# Side-chain swaps in a minibinder against an SCP2 domain-containing protein

The binder covers a largely helical surface of an SCP2 domain-containing protein from an Acidimicrobiia bacterium. Phenylalanine, leucine, isoleucine and alanine side chains form a nonpolar patch there, bordered by acidic residues and exposed backbone groups. All structures and binding outcomes described here are computed, and none comes from an experiment.

Target sequence: MGPHPFLSPEWIEAALVLREELASAAPIPVHVARVNLVVTDTPFDDGQFRAYIDTEAGGPLPIPGTLDNADATVILDYPAALAAFVTDDPDIVAHGFLTGTLRVDGDLALVLILFGEGMTDEQAAFARHAQTRLRAITILSED

Starting binder, 64 residues: SRRRKLTREEREERRRVGDRVLRRIRRRIVDAIDRHGDDGDSEEVRFLILLYLKLSVILSPQLQ

Co-folded model of the target and the binder:
Amino acid sequence: MGPHPFLSPEWIEAALVLREELASAAPIPVHVARVNLVVTDTPFDDGQFRAYIDTEAGGPLPIPGTLDNADATVILDYPAALAAFVTDDPDIVAHGFLTGTLRVDGDLALVLILFGEGMTDEQAAFARHAQTRLRAITILSED
Amino acid sequence: SRRRKLTREEREERRRVGDRVLRRIRRRIVDAIDRHGDDGDSEEVRFLILLYLKLSVILSPQLQ
Repeated sequence: MGPHPFLSPEWIEAALVLREELASAAPIPVHVARVNLVVTDTPFDDGQFRAYIDTEAGGPLPIPGTLDNADATVILDYPAALAAFVTDDPDIVAHGFLTGTLRVDGDLALVLILFGEGMTDEQAAFARHAQTRLRAITILSED
Repeated sequence: SRRRKLTREEREERRRVGDRVLRRIRRRIVDAIDRHGDDGDSEEVRFLILLYLKLSVILSPQLQ
């Protein structure tokens, strides 16, 4: 039950349980979005973790796997993924985008909509709650 | 790998979102210049300008 390293097998198992707990509280999606996520340079397995968001078939929360015909693919290294999904550090994310450690193939505006710019207040509150819960299962180093 | 066509409403929302993001970054540039001045703080201002330029190229509306 304790916290785990981000994207470790134990973390993924805990995150999937959390997703099931949160699923009924997820706001109804307002956008049609199919987005792949590829996290590179992870310290586990073959160095990659793949997930997707499909607002019409699993709600707004990522699920391990890959879509064949996504609107966009977000590729980001392990630190950028932690900043984007767990610690909520938008400056780290923006620097990743500039330096190429975070890339978006496809519909960038949809990605911006999905991850903040197009959220209703309910969606934003749900996202903040989910992020708080993800922090609780993640080993965040330091004091 | 075929990209689906967007509705008119979807295209318009993309444009509004892009414009809003770019305006926010412009505001951040102005605020950063006010905080840092010309010489000592060009790193933050430089990154924000580059971010603005990169996003503006990618997010520019179609000619339609």

The binder has two helices. Helix 1 forms salt bridges from Arg14 to target Asp107, from Arg20 and Arg24 to target Glu117, and from Arg28 to target Asp91. Helix 2 lays mostly nonpolar side chains across target Phe97, Leu98, Leu108 and their neighbours.

In each round, a script makes swaps in the parent sequence, meaning the best design so far, and the variant is judged against that parent. Residues belong to the binder unless identified as the target's.

## Helix 2 and its surroundings

Round 1 makes V21N/K54W, and predicted affinity decreases sharply. In the parent, Val21 rests against target Glu117, while Lys54 lies across target Phe97 and Leu98 and hydrogen-bonds to the backbone of the former. Tryptophan may be unable to copy this use of a slender chain with a polar tip. The variant cannot be placed reliably on the target, however, and either swap could be responsible.

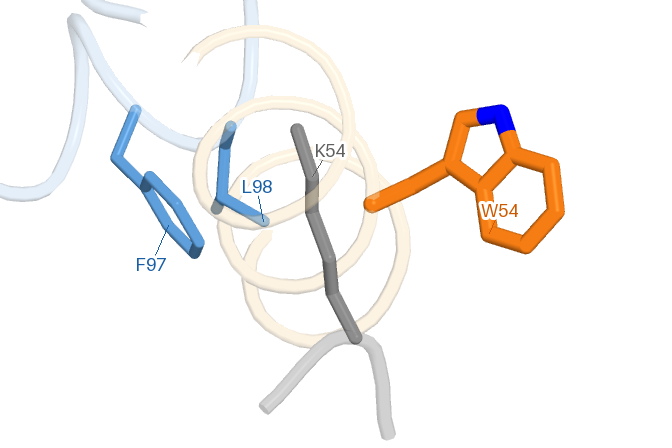
K54W is overlaid on the parent's pose near target Phe97 and Leu98, with the old side chain in gray, the new one in orange and target residues in blue. Dashes in these pictures mark polar contacts in a single prediction; the description keeps to bonds found in a majority of the models.

Round 2 introduces H36N/P61A, giving a large predicted gain. Neither position touches the target steadily, before or after, but Gln62 acquires hydrogen bonds to the backbone of target Gly106 and Leu108. Removing a proline plausibly lets the end of helix 2 settle and present Gln62, although this round does not separate the swaps. The variant becomes the parent sequence.

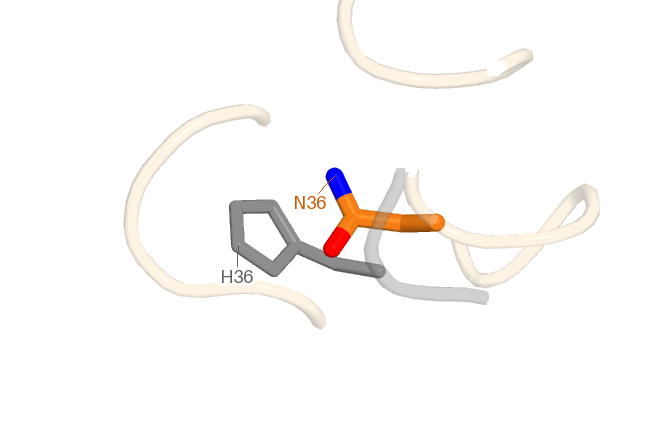
H36N is shown with no target residue close enough to draw.

In round 3, R2S/K54Y is strongly disfavored by the calculation. Arg2 only grazes target Asn69 and Ala70 in the parent, so disturbing the hold of Lys54 on target Phe97 and Leu98 seems the likelier cause. No dependable binding mode emerges to confirm this.

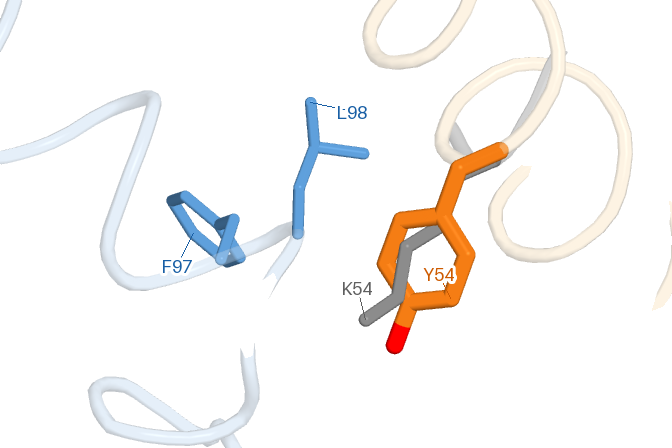
K54Y is shown beside target Phe97 and Leu98.

With K54D/L55F in round 4, the modelled interaction gets much weaker. Asp54 still touches target Leu98 but loses both the packing and the hydrogen bond to target Phe97, as might be expected of a short side chain with no donor. Phe55 meets target Ala109, Leu112 and Ile113, whereas Leu55 met target Phe97. Ile58 replaces Leu51 against that ring, and Glu13 and Arg20 lose contacts, suggesting that the whole binder shifts.

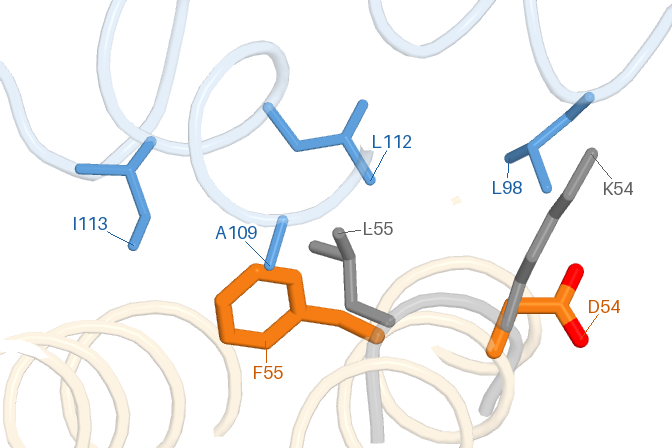
K54D/L55F is shown with target Leu98, Ala109, Leu112 and Ile113, the parent being overlaid on the new pose.

Round 5 tests R4S/V21R/F47Q, which is predicted to be severely damaging. The swaps remove the Arg4 salt bridge to target Asp71, the compact valine beside target Glu117, and the aromatic ring covering target Ala94, His95 and Leu98. Glutamine is probably a poorer cover for that patch, but the variant's position is too uncertain to apportion the loss.

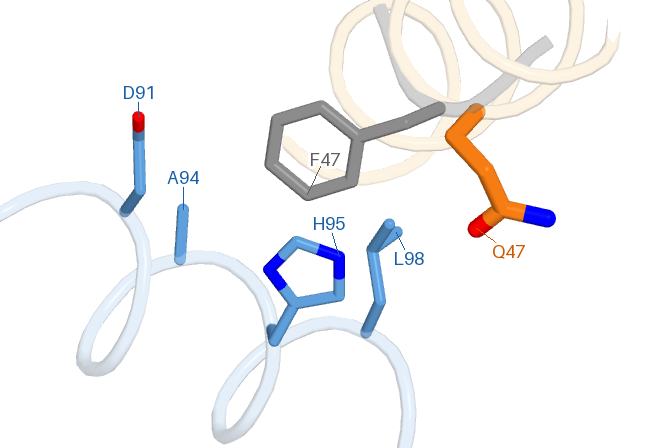
F47Q is overlaid on the parent's pose near target Asp91, Ala94, His95 and Leu98.

Round 6 combines K54G/I58R, for a large predicted loss. Gly54 hardly reaches target Phe97, and Leu51 loses contact with it. Arg58 keeps the isoleucine's contact with target Leu108, adds one with target Phe97 and hydrogen-bonds to the backbone of target Val104, while Gln62 rearranges its hydrogen bonds. These additions apparently fail to compensate for the missing lysine.

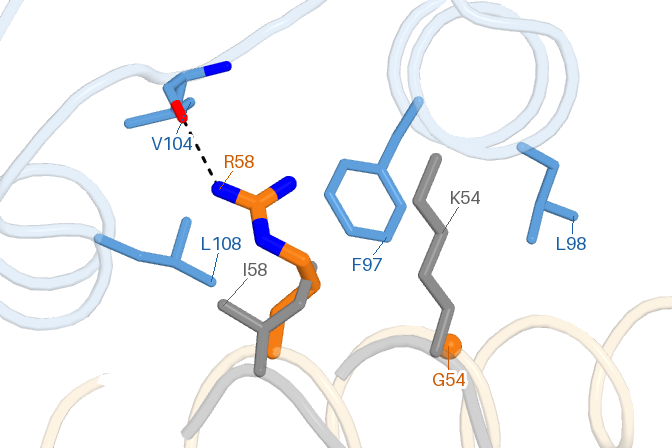
K54G/I58R is shown with target Phe97, Leu98, Val104 and Leu108.

## The acidic border

In round 7, R4Y/V21R/R28Y causes a steep decrease in predicted affinity. Tyrosines cannot replace the salt bridges from Arg4 to target Asp71 and from Arg28 to target Asp91. Arg21 could in principle pair with target Glu117, but the calculation yields no trustworthy arrangement in which to check this.

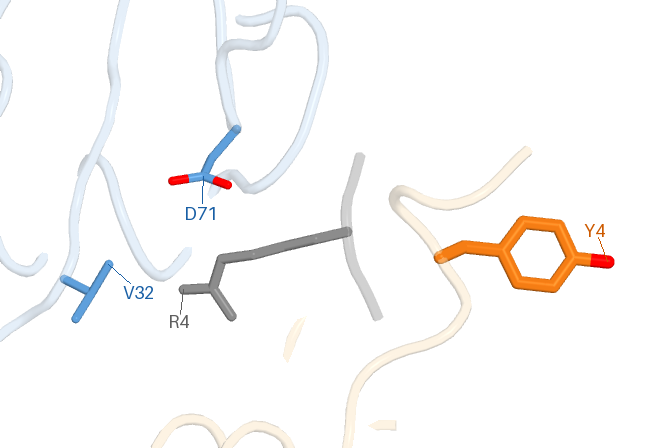
R4Y is overlaid on the parent's pose near target Val32 and Asp71.

Round 8 makes R14N/R28Q, and the calculation strongly disfavors it. In the parent, Arg14 pairs with target Asp107 and also lies along target Ala109 and Leu110, while Arg28 pairs with target Asp91. The shorter, neutral amides give up both reach and charge, which may explain why the variant finds no well-defined placement.

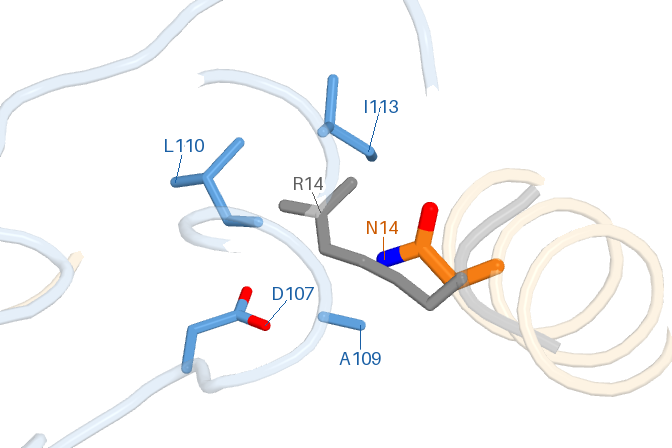
R14N is overlaid on the parent's pose near target Asp107, Ala109, Leu110 and Ile113.

R14L/R24K/L51M, in round 9, brings a large predicted loss. Lys24 retains the charge that faced target Glu117, and Met51 remains nonpolar where leucine met target Ala94 and Phe97. Leu14 cannot form a salt bridge with target Asp107 and is therefore the most suspect swap, though the variant's contacts cannot be assigned reliably.

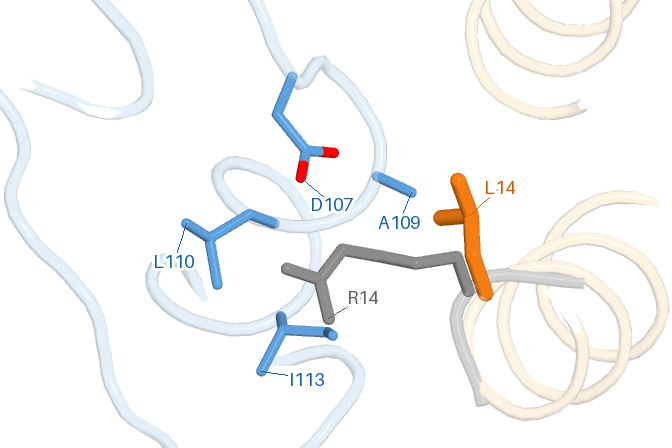
R14L is overlaid on the parent's pose beside target Asp107, Ala109, Leu110 and Ile113.

## The nonpolar patch and adjoining backbone

Round 10 introduces D31E/L59F, which is predicted to be tolerated, with essentially no change. Position 31 has no lasting target contact in either form. Phe59 keeps the leucine's contacts with target Leu108 and Leu112 but not target Ala109, and Leu51 leaves target Ala94. The larger ring offers no evident benefit, and the parent sequence is retained.

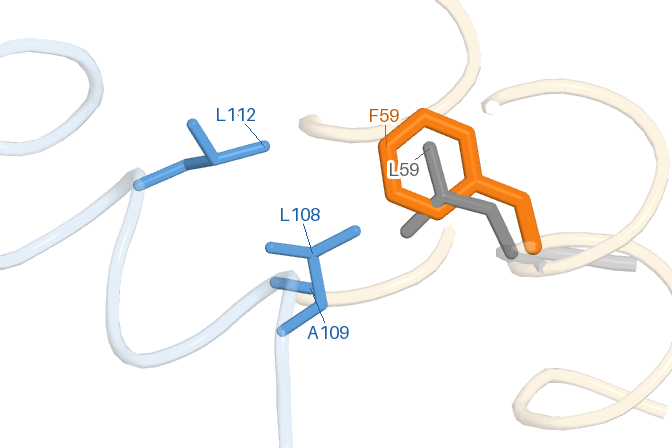
L59F is shown with target Leu108, Ala109 and Leu112.

Round 11 makes R24W/L51V/L55W, and the modelled interaction becomes far weaker. The Arg24 salt bridge to target Glu117 is removed, and both leucines against target Phe97 are reshaped, one smaller and one much larger. Lost charge and a poor fit are both plausible causes, as the binder's position is left unresolved.

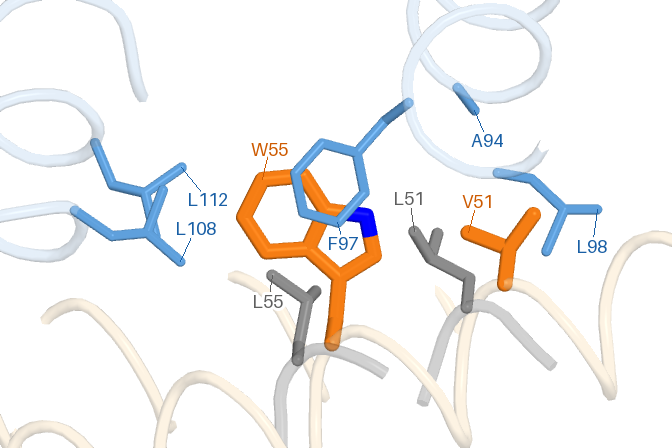
L51V and L55W are shown with target Ala94, Phe97, Leu98, Leu108 and Leu112.

In round 12, R20N/R24H/L51F gives a clear but more moderate predicted loss. Asn20 and His24 only brush target Glu117, where the arginines made a backbone hydrogen bond and a salt bridge, respectively. Phe51 preserves contact with target Ala94 and Phe97, and Val17 gains one with target Leu112. The pattern points to the missing polar interactions, without clearing Phe51.

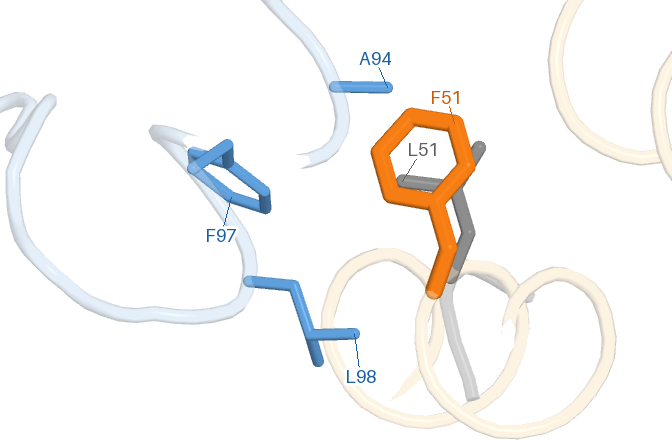
L51F is shown with target Ala94, Phe97 and Leu98.

Round 13 tests G18A/L55M/I58R, and predicted affinity increases. Ala18, like the glycine, makes no persistent contact, and Met55 takes the leucine's place against target Phe97. Arg58 stays against target Leu108 while adding a hydrogen bond to the backbone of target Val104, which an isoleucine side chain cannot make. Lys54 gains a bond to the backbone of target Leu98, and Gln62 exchanges its bond to target Gly106 for packing and a hydrogen bond with target Asp107.

The added hydrogen bonds offer a reasonable explanation, though alanine may also steady helix 1. The result further suggests that K54G drove the loss in round 6, where I58R was also present. All three swaps enter the parent sequence.

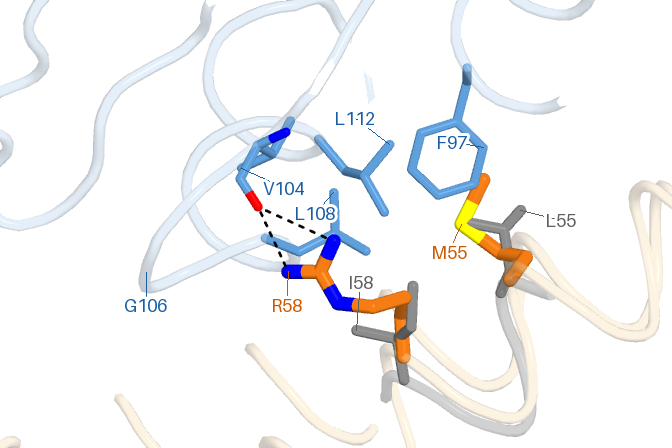
L55M and I58R are shown with target Phe97, Val104, Gly106, Leu108 and Leu112.

G40P/K54G, in round 14, is predicted to be highly damaging. Gly54 scarcely contacts target Phe97, giving up the lysine's packing and backbone hydrogen bonds at target Phe97 and Leu98. Arg20 also loses its salt bridge to target Glu117, and new packing by Val21 and Leu51 does not make up the difference. Position 40 lies in the connecting loop without a steady target contact, although proline could act indirectly.

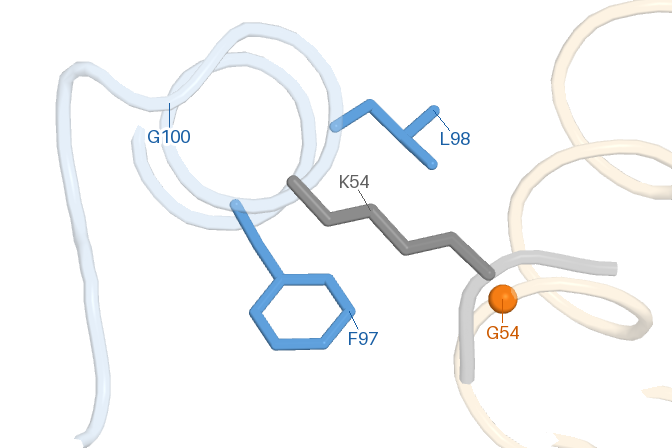
K54G is shown with target Phe97, Leu98 and Gly100.

Round 15 makes D31E/V45A/K54G, and predicted affinity falls sharply. Positions 31 and 45 have no regular partner on the target, and the only contacts that change are those of Lys54, reduced to a glancing touch on target Phe97. Since D31E was tolerated in round 10, the lysine's removal is the most economical explanation, though an effect of V45A is not excluded.

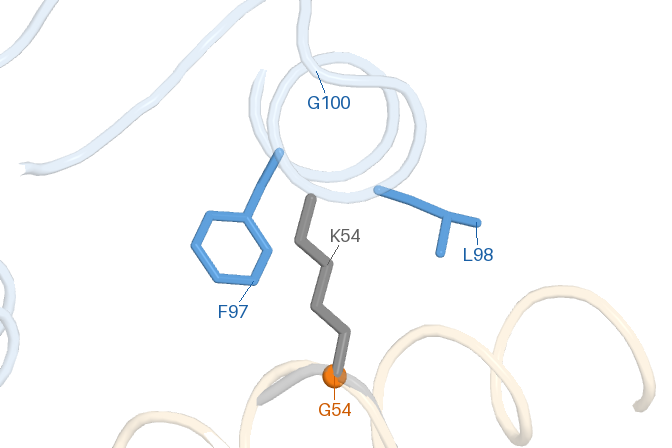
Target Phe97, Leu98 and Gly100 are drawn around K54G.

In round 16, V30G/N36H/M55L leaves the modelled interaction about as strong as before. Positions 30 and 36 do not engage the target consistently, and Leu55 meets target Phe97 as methionine does. Because two earlier swaps are reversed without apparent cost, the predicted gains probably owe more to P61A in round 2 and to I58R or G18A in round 13. The parent sequence stays unchanged.

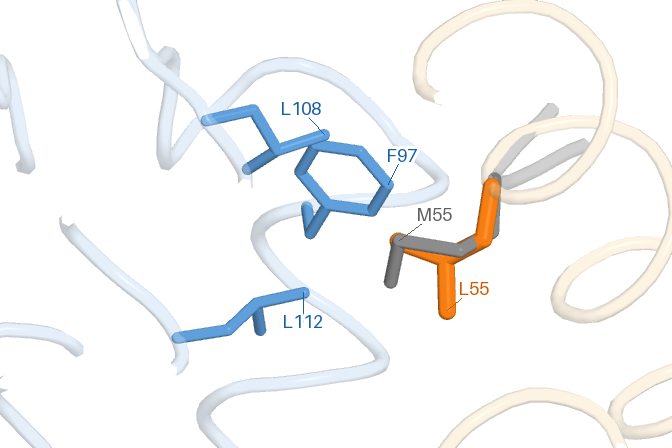
M55L is shown with target Phe97, Leu108 and Leu112.

## Helix 1 opposite target Asp107

Round 17 pairs R14E/K54Y, a combination heavily disfavored by the calculation. Glutamate puts a negative charge where arginine paired with target Asp107, and tyrosine replaces the lysine bonded to the backbone of target Phe97 and Leu98. Either change might suffice, and no credible bound geometry is obtained to distinguish them.

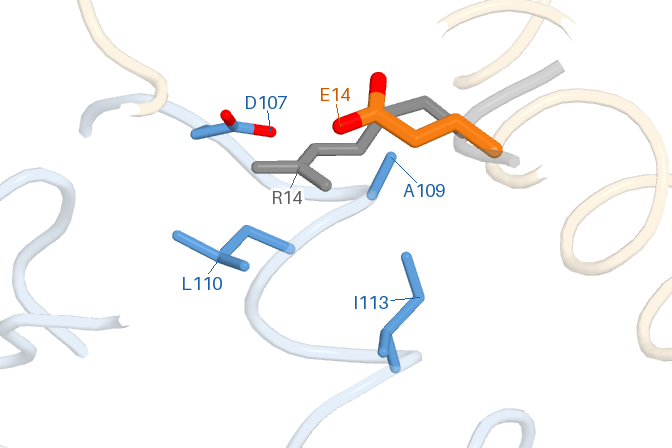
R14E is shown with target Asp107, Ala109, Leu110 and Ile113.

Round 18 introduces R14K/V17R, and the predicted loss is large. Lysine keeps the positive charge but may not reproduce the fit of Arg14 against target Asp107, Ala109 and Leu110. Arg17 may in turn crowd the spot where valine meets target Ile113 and Glu117. With the variant's placement in doubt, whether Lys14 alone would be tolerated remains open.

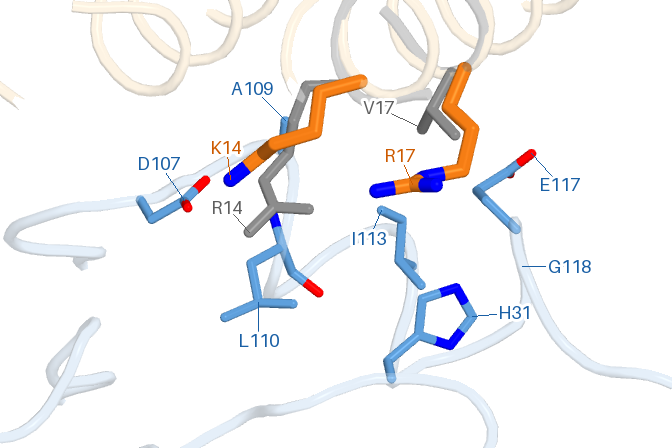
R14K/V17R is overlaid on the parent's pose near target residues including Asp107, Leu110, Ile113 and Glu117.

With E10W/R14E/L50R in round 19, the modelled interaction weakens greatly. Glu10 only skims target Val32 in the parent, whereas Arg14 pairs with target Asp107 and Leu50 rests on target Leu98. Repulsion at position 14 and a charge introduced into a nonpolar contact are likely liabilities, but the variant has no reliable pose to show either.

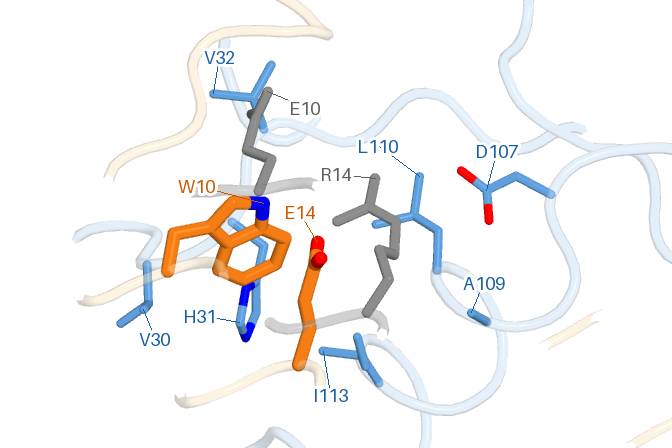
E10W and R14E are shown with target residues including His31, Val32, Asp107 and Leu110.

## The interface as a whole

The best design is that of round 13, which carries G18A/H36N/L55M/I58R/P61A. It shows a large predicted gain over the starting binder, and its interface is modelled with confidence.

Final binder: SRRRKLTREEREERRRVADRVLRRIRRRIVDAIDRNGDDGDSEEVRFLILLYLKMSVRLSAQLQ

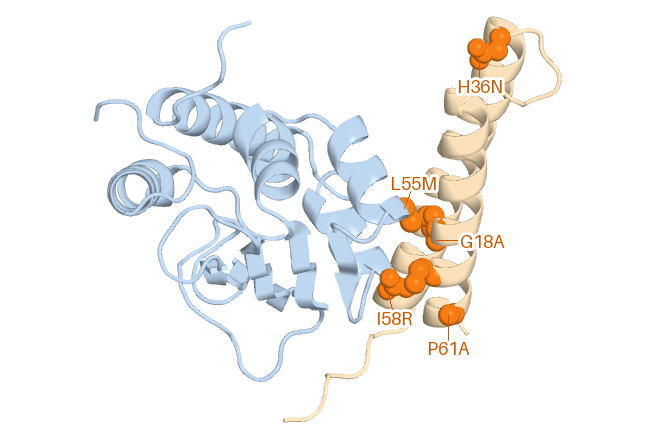
The final complex is shown with the target in pale blue, the binder in pale orange and the side chains that differ from the start as orange spheres.

On helix 2, the predictions favor nonpolar side chains at positions 47, 50, 51, 55 and 59, covering the patch around target Phe97, Leu98 and Leu108. Leucine or methionine appears acceptable at 55, and leucine or phenylalanine at 59. Beside these, they favor long side chains that both pack and hydrogen-bond to the target's backbone: Lys54, Arg58 and Gln62, the last probably helped by alanine in place of proline at 61.

On helix 1, the predictions favor arginines at 14, 20, 24 and 28, facing target Asp107, Glu117 and Asp91, with compact valines at 17 and 21. Glu13 also hydrogen-bonds to target His31, but its importance is untested.

The predictions weigh most consistently against replacing Lys54 or Arg14. Every variant that does so shows a large predicted loss, although each also carries other swaps. Combinations that remove positive charge opposite the acidic border, or put polar side chains at 47 or 50, are likewise disfavored by the calculation.